# Mutating a minibinder against heat-labile enterotoxin IIA

The target is the B chain of Escherichia coli heat-labile enterotoxin IIA.

Target sequence: MRFKNMAYIVFLSLFFSGLAHADASQSFKDSCSATSATLYQNVNLVKYYVDDNQNHKGIFIVSDSGLVWSIPGAENYPDNYIAENSRKAAMTAIVSGLPVHICSGTNTSPNSVWAIEIG

Starting binder: QSYRNVDVEAVAQESDERFHRLLIFFAEAFARVDPDFTSLLERFRKARTREEAQRAFLAFLREELGGEERLEVTPEDREEARRLQQRFIREFLQ

A model of the two together, with the target as the first chain:
């Protein structure tokens, strides 16, 4: 399995090379600042977990500093293909070790991911 | 100098054709060690755009993880992968 992990990281970095330690793109920052969201830049994600417990159902990501966000699920947004792509981005970041930028909602516990950018 | 790093970003951004050849080069190398990468190689050969190749790789990765999406990557794993990538890119540029 260790060889497979190295191959995964290599391909992930090829597709997303040059994104480590970069500022969020200007369009991402502009979009986030146009809302009530909070921008977090260069977040290192270390965990991704799914909880199917009825009282805690959700998909969650955890930073290396212990911050937790939820990724909105289909249960409240039946046609939310954006949430699917947010999960892909989070998973990619965790496997690759690349930081992410998160546009975070502020009115839930945990706060939800409204947008995410690798890089 | 054995400590010089190849600029992966520059190689990846040079052209879509060269990036595609780089993906094939890596997939062929990995498939020689682990045949599970043969299907990824075939998907890369069929991809017509960088975005198609990216989607193909992410689909492959999800299948390999069994849909659990639970993979812990250590800092040591990242550094070893970076060194391997640097070596292969140097060989590719020859």
């Amino acid at each position: 399995m260790r060889f497979k992990n190295m191959a995964y990281i290599v391909f992930l970095s090829l597709f997303f090379s040059g994104l480590a330690h970069a500022d969020a793109s200007q369009s991402f920052k502009d979009s986030c600042s146009a809302t009530s969201a909070t921008l977090y830049q260069n977040v290192n994600l270390v965990k991704y977990y799914v909880d199917d417990n009825q009282n805690h159902k959700g998909i969650f990501i955890v930073s290396d500093s212990g911050l937790v966000w939820s990724i909105p699920g289909a249960e409240n947004y039946p046609d939310n293909y954006i949430a699917e792509n947010s999960r892909k981005a989070a998973m990619t970041a965790i496997v690759s070790g690349l930081p992410v930028h998160i546009c975070s909602g502020t009115n839930t516990s945990p706060n939800s991911v409204w947008a995410i950018e690798i890089g | 100098q054995s400590y010089r790093n190849v600029d992966v970003e520059a190689v990846a951004q040079e052209s879509d054709e060269r990036f595609h050849r780089l993906l094939i080069f890596f997939a062929e190398a990995f498939a020689r060690v682990d045949p599970d990468f043969t299907s990824l190689l075939e998907r890369f050969r069929k991809a017509r755009t960088r975005e198609e190749a990216q989607r193909a790789f992410l689909a492959f990765l999800r299948e390999e993880l069994g849909g659990e999406e639970r993979l812990e990557v250590t800092p040591e794993d990242r550094e070893e992968a970076r060194r391997l990538q640097q070596r292969f890119i140097r060989e590719f540029l020859q």

All structures and changes in binding described here are computed predictions, not measurements.

## Trial 1: Leu23Tyr

Leu23, in the binder's first helix, rests against target Phe11 and Phe15. With tyrosine there, the modelled interaction is about as strong as before, so the starting design remains the parent, the best design so far. Tyr23 keeps only the Phe15 contact, and its larger ring brings no evident advantage.

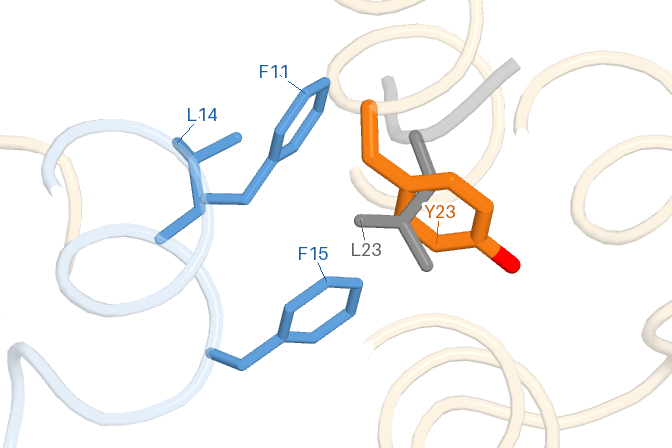
Leu23Tyr, with the old side chain in gray, the new one in orange, and target Phe11, Leu14 and Phe15 in blue. In every panel, a dashed line is a polar contact in that particular model; the description keeps to bonds found in a majority of the models.

## Trial 2: Glu64Lys

Glu64 in binder helix 3 forms a salt bridge with target Lys4 and both packs against and hydrogen bonds to Tyr8. Reversing its charge makes little difference to the modelled interaction. Lys64 only grazes Tyr8, but the binder shifts and gains a backbone hydrogen bond to target Asn5, which may compensate.

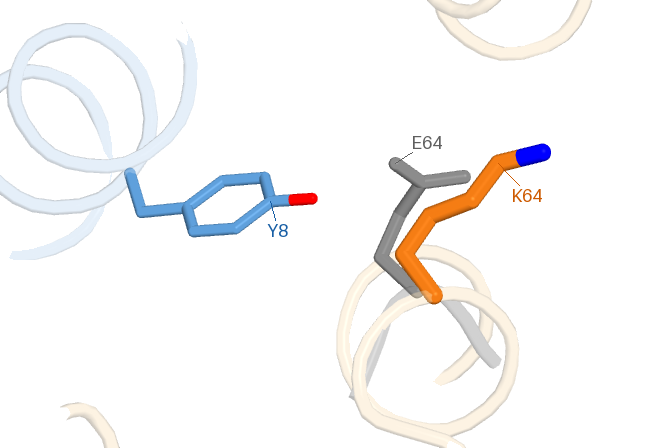
Glu64Lys beside target Tyr8, with the old binder laid onto the new pose.

## Trial 3: Val8Ala

Binder Val8, in helix 1, just brushes target Leu14. Trimming it to alanine leaves the modelled interaction much the same. Ala8 has no stable target contact, and there was probably little to lose.

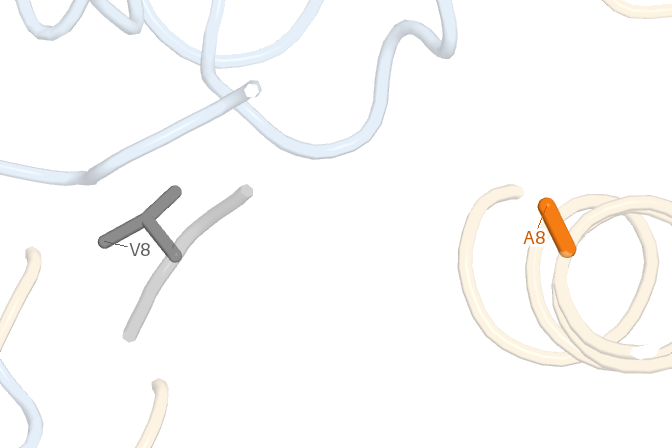
Val8Ala, with the old binder overlaid on the new pose and no target residue near enough to draw.

## Trial 4: Asp34Thr

Asp34 sits in the loop after binder helix 1, against target Phe3. The modelled interaction holds steady with threonine. Thr34 touches Lys4 as well as Phe3, but the added packing apparently counts for little.

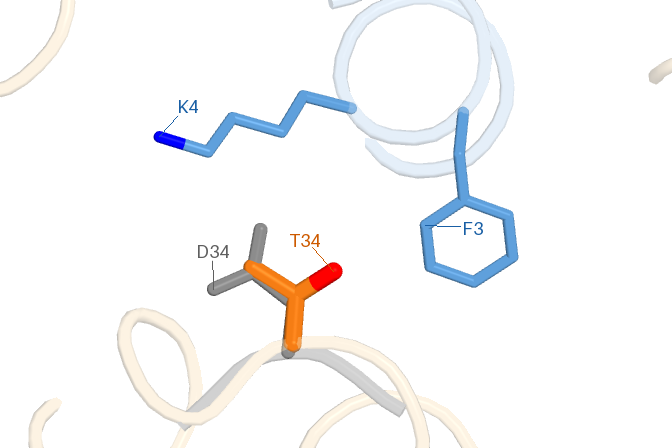
Asp34Thr near target Phe3 and Lys4, with the old binder overlaid on the new pose.

## Trial 5: Leu61Met

Leu61 in binder helix 3 lies against target Tyr8 and Leu12. Methionine makes the modelled interaction stronger, and this design becomes the parent. Met61 touches the same residues, so the contacts alone do not explain the gain. Its flexible, unbranched chain may fit this hydrophobic surface more comfortably.

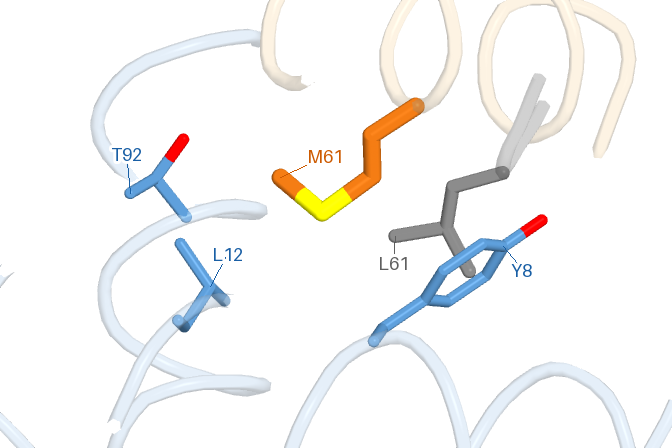
Leu61Met with target Tyr8, Leu12 and Thr92.

## Trial 6: Glu69Arg

In the loop after binder helix 3, Glu69 touches target Val50 and shares a backbone hydrogen bond with it. Arginine produces no real change in the modelled interaction. It keeps both contacts and adds a salt bridge to target Asp52, perhaps worth little because water competes for the charges.

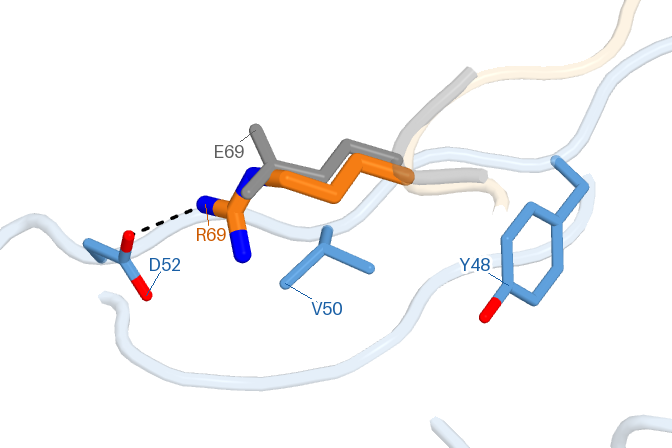
Glu69Arg with target Tyr48, Val50 and Asp52.

## Trial 7: Leu22Ala

Leu22 in binder helix 1 makes only glancing contact with target Leu14. When it becomes alanine, the modelled interaction gets weaker. The mutant cannot be placed reliably on the target, so its contacts are uncertain. One possibility is that leucine supports the binder's own fold.

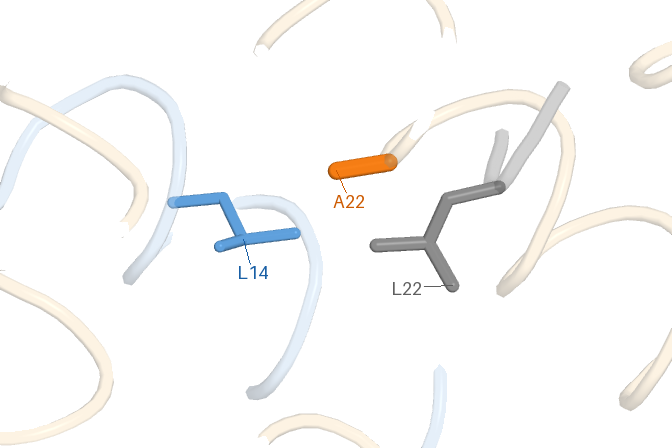
Leu22Ala beside target Leu14.

## Trial 8: Glu64Trp

In the current parent, Glu64 still pairs with the charge of target Lys4. Swapping in tryptophan leaves the modelled interaction about level. Trp64 leans on Lys4 without a salt bridge. Since lysine was also tolerated here, that bridge seems dispensable.

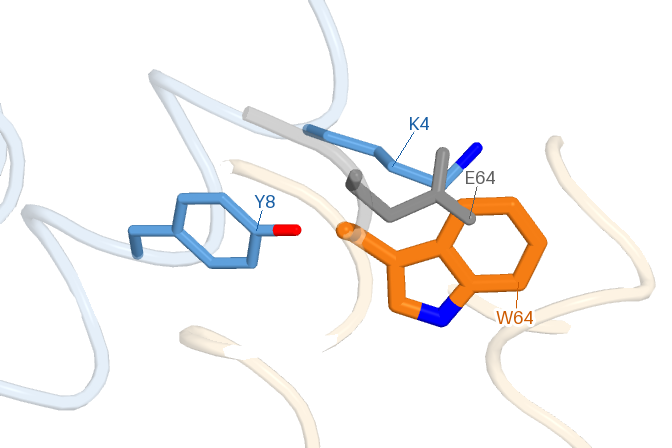
Glu64Trp with target Lys4 and Tyr8.

## Trial 9: Arg62His

Arg62 in binder helix 3 holds its positive charge close to that of target Lys88. The modelled interaction gets stronger with histidine, which is carried forward. His62 packs against Lys88 and hydrogen bonds to target Thr92. Being mostly neutral, it probably relieves the repulsion while supplying a polar partner.

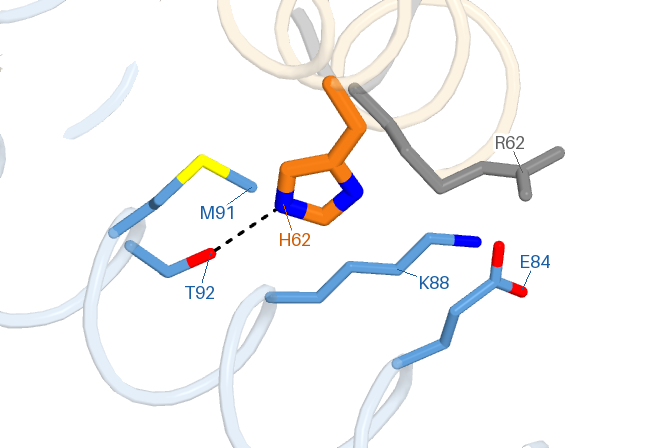
Arg62His among target Glu84, Lys88, Met91 and Thr92.

## Trial 10: Glu69Pro

Binder Glu69 now meets target Val50 only through their backbone hydrogen bond. Proline strengthens the modelled interaction and joins the parent. The same bond persists, with no new contact at this position. Proline restricts the backbone as glutamate and arginine cannot, so it may hold the loop in a suitable shape.

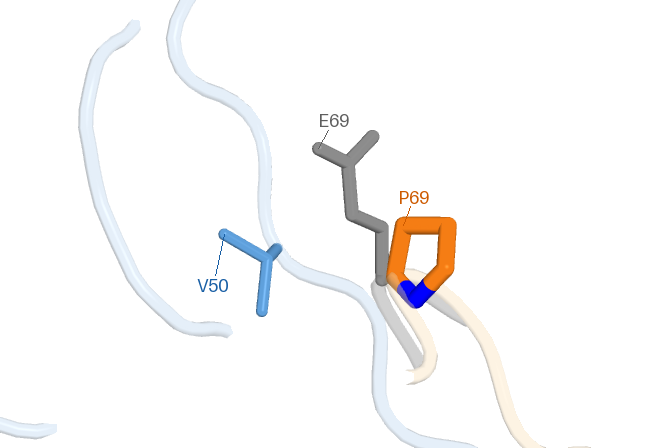
Glu69Pro beside target Val50.

## Trial 11: Phe57Gly

Phe57 in binder helix 3 nestles among target Tyr8, Phe11, Leu12 and Phe15. Removing its side chain weakens the modelled interaction. Gly57 scarcely reaches Phe15, and several neighbouring binder contacts with Phe11 and Phe15 disappear. Glycine likely leaves a hydrophobic cavity and may also loosen the helix.

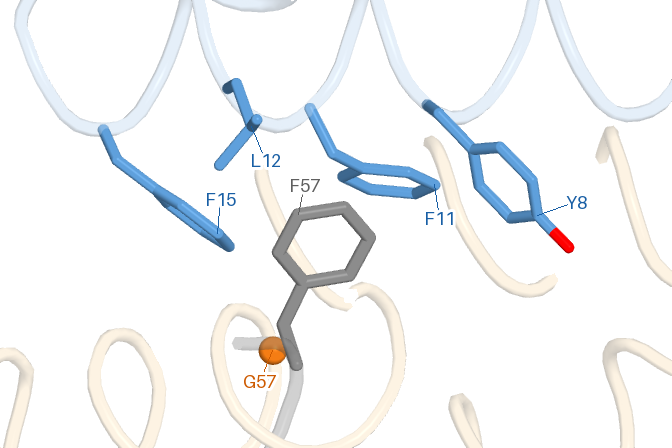
Phe57Gly with target Tyr8, Phe11, Leu12 and Phe15.

## Trial 12: Glu72Leu

Glu72, on the binder's strand, lies against target Lys47. With leucine, the modelled interaction becomes far weaker. Leu72 only skims target Asn5 and Val46, and the binder loses backbone hydrogen bonds to Val46, Tyr48 and Arg87. An acidic side chain beside the lysine may help keep the strands aligned.

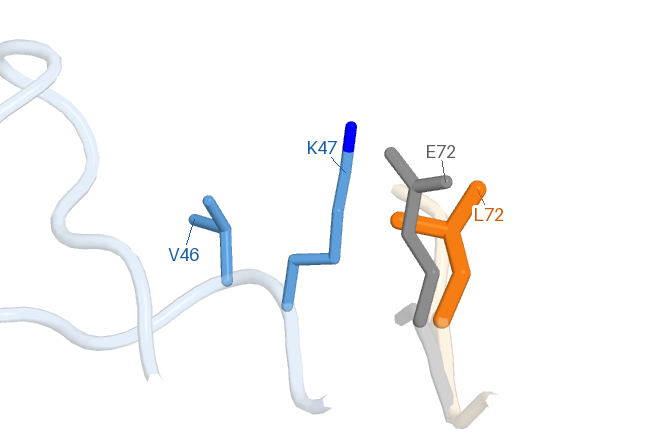
Glu72Leu with target Val46 and Lys47.

## Trial 13: Ala27Met

Ala27 in binder helix 1 hardly reaches target Phe11. Methionine gives a stronger modelled interaction and is kept. Met27 packs against the Phe11 ring, plausibly filling space that alanine left open, although nearby hydrophobic contacts also rearrange.

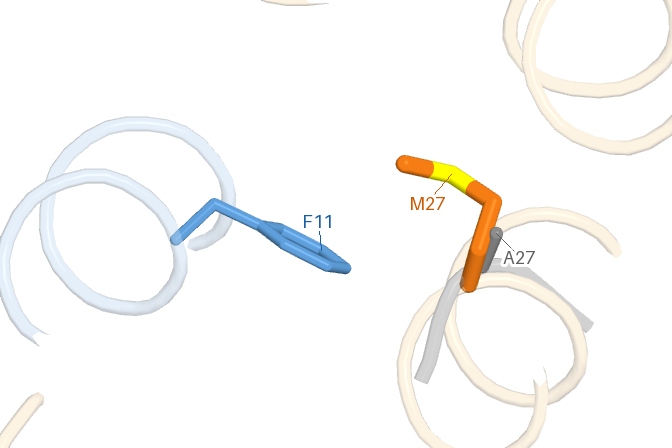
Ala27Met beside target Phe11.

## Trial 14: Phe60Trp

Phe60 in binder helix 3 rests on target Tyr8. Enlarging it to tryptophan makes the modelled interaction weaker. Trp60 reaches both Tyr8 and Lys4, but binder Asp34 loses its salt bridge to Lys4, and contacts with target Phe16 and Met91 vanish. The bigger ring may crowd the interface.

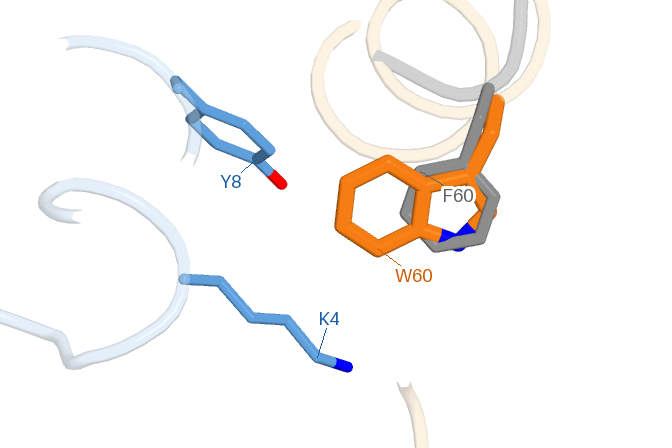
Phe60Trp with target Lys4 and Tyr8.

## Trial 15: Arg50Met

Arg50, early in binder helix 3, lightly touches target Phe15. The modelled interaction is much weaker with methionine. Met50 does pack against Phe15, yet distant backbone hydrogen bonds to target Tyr48 and Arg87 are lost. The local contacts do not explain so large a drop.

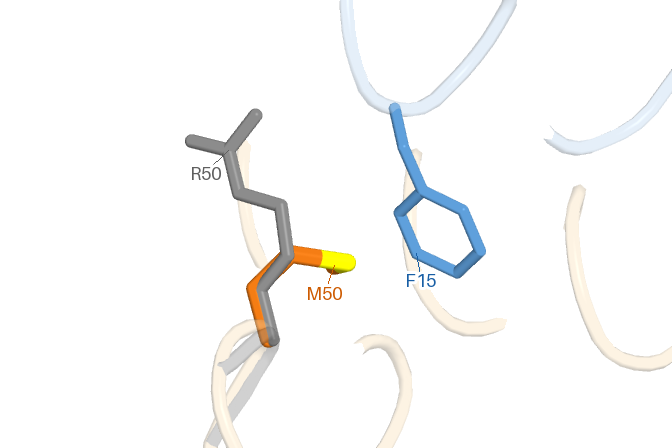
Arg50Met beside target Phe15.

## Trial 16: Glu68Phe

Glu68, in the loop before the binder's strand, forms a salt bridge with target Arg2. Replacing it with phenylalanine strengthens the modelled interaction, giving a new parent. Phe68 packs against Arg2 and makes a backbone hydrogen bond to target Arg87. Binder Glu64 takes over the Arg2 bridge and gains contacts with Lys4 and Tyr8, so the benefit may come from adding packing while retaining a charge pair.

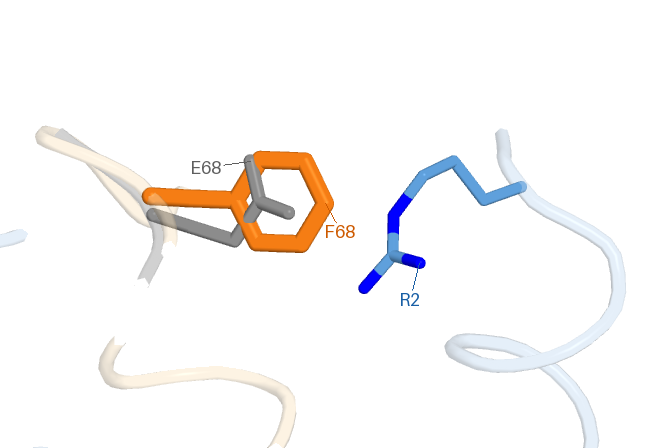
Glu68Phe beside target Arg2.

## Trial 17: Leu71Gly

On the binder's strand, Leu71 pairs its backbone with target Tyr48 and tucks its side chain against Tyr48, Met91 and Ile94. Glycine leaves the modelled interaction far weaker. Gly71 makes no lasting target contact, even through its backbone, suggesting that the leucine side chain anchors the strand.

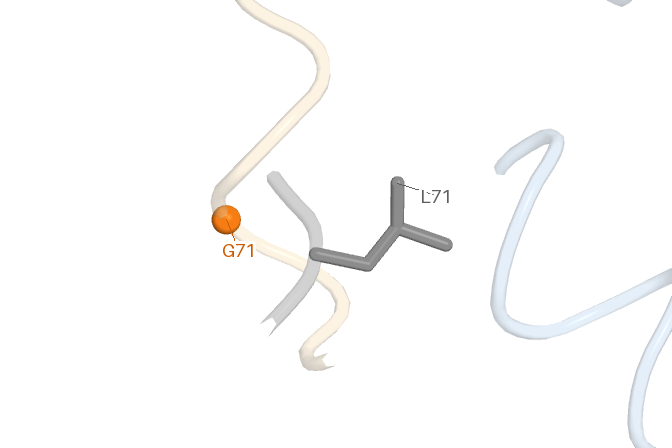
Leu71Gly, with the old binder overlaid on the new pose and no target residue near enough to draw.

## Trial 18: Phe68Tyr

Binder Phe68 lies against target Arg2 and has a backbone hydrogen bond to Arg87. Adding a hydroxyl leaves the modelled interaction essentially unchanged, so phenylalanine stays. Tyr68 keeps those contacts and also hydrogen bonds to Arg2, but the ring they share appears to matter more.

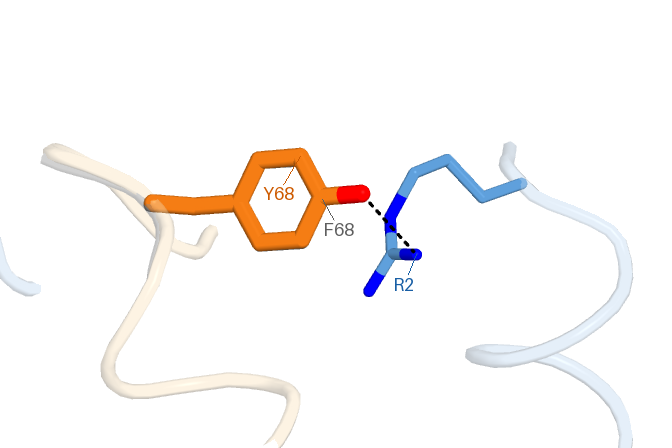
Phe68Tyr beside target Arg2.

## What the target wants

The best design combines Ala27Met + Leu61Met + Arg62His + Glu68Phe + Glu69Pro. Its interface is confidently predicted, and its modelled interaction is far stronger than that of the starting binder.

Final binder: QSYRNVDVEAVAQESDERFHRLLIFFMEAFARVDPDFTSLLERFRKARTREEAQRAFLAFMHEELGGFPRLEVTPEDREEARRLQQRFIREFLQ

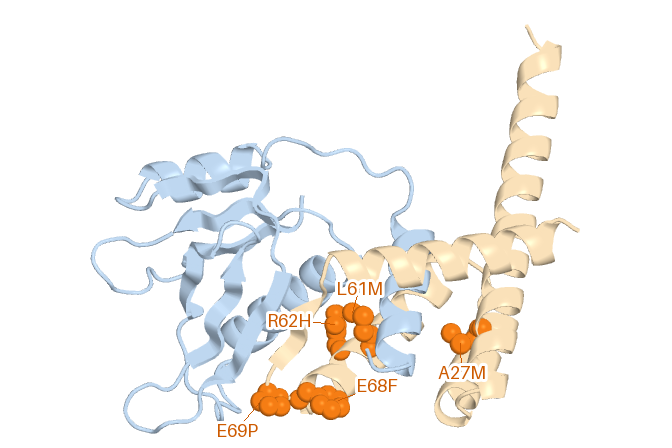
The final complex, with the target in pale blue, the binder in pale orange and the mutated side chains as orange spheres.

The predictions favor a close hydrophobic fit around the target helix running from Phe3 to Phe16. Binder Phe26, Phe30 and Phe37 line this surface, though none was mutated. The trials support an aromatic ring at binder position 57, methionines at 27 and 61, and phenylalanine over tryptophan at 60.

They also favor a binder strand paired with target Val46 to Val50, with hydrophobic Leu71 as its anchor, Glu72 beside target Lys47 and rigid Pro69 leading in. Nearby, histidine at 62 suits target Lys88 and Thr92 better than positively charged arginine, and an aromatic residue at 68 suits Arg2.

In these models, the changes to avoid are stripping binder Phe57 or Leu71 to glycine, shortening Leu22, and trading Arg50 or Glu72 for the hydrophobic residues tried. Leu22 and Arg50 show that a residue can matter while hardly meeting the target, whereas an extra salt bridge at 69 or hydrogen bond at 68 brings no clear predicted gain.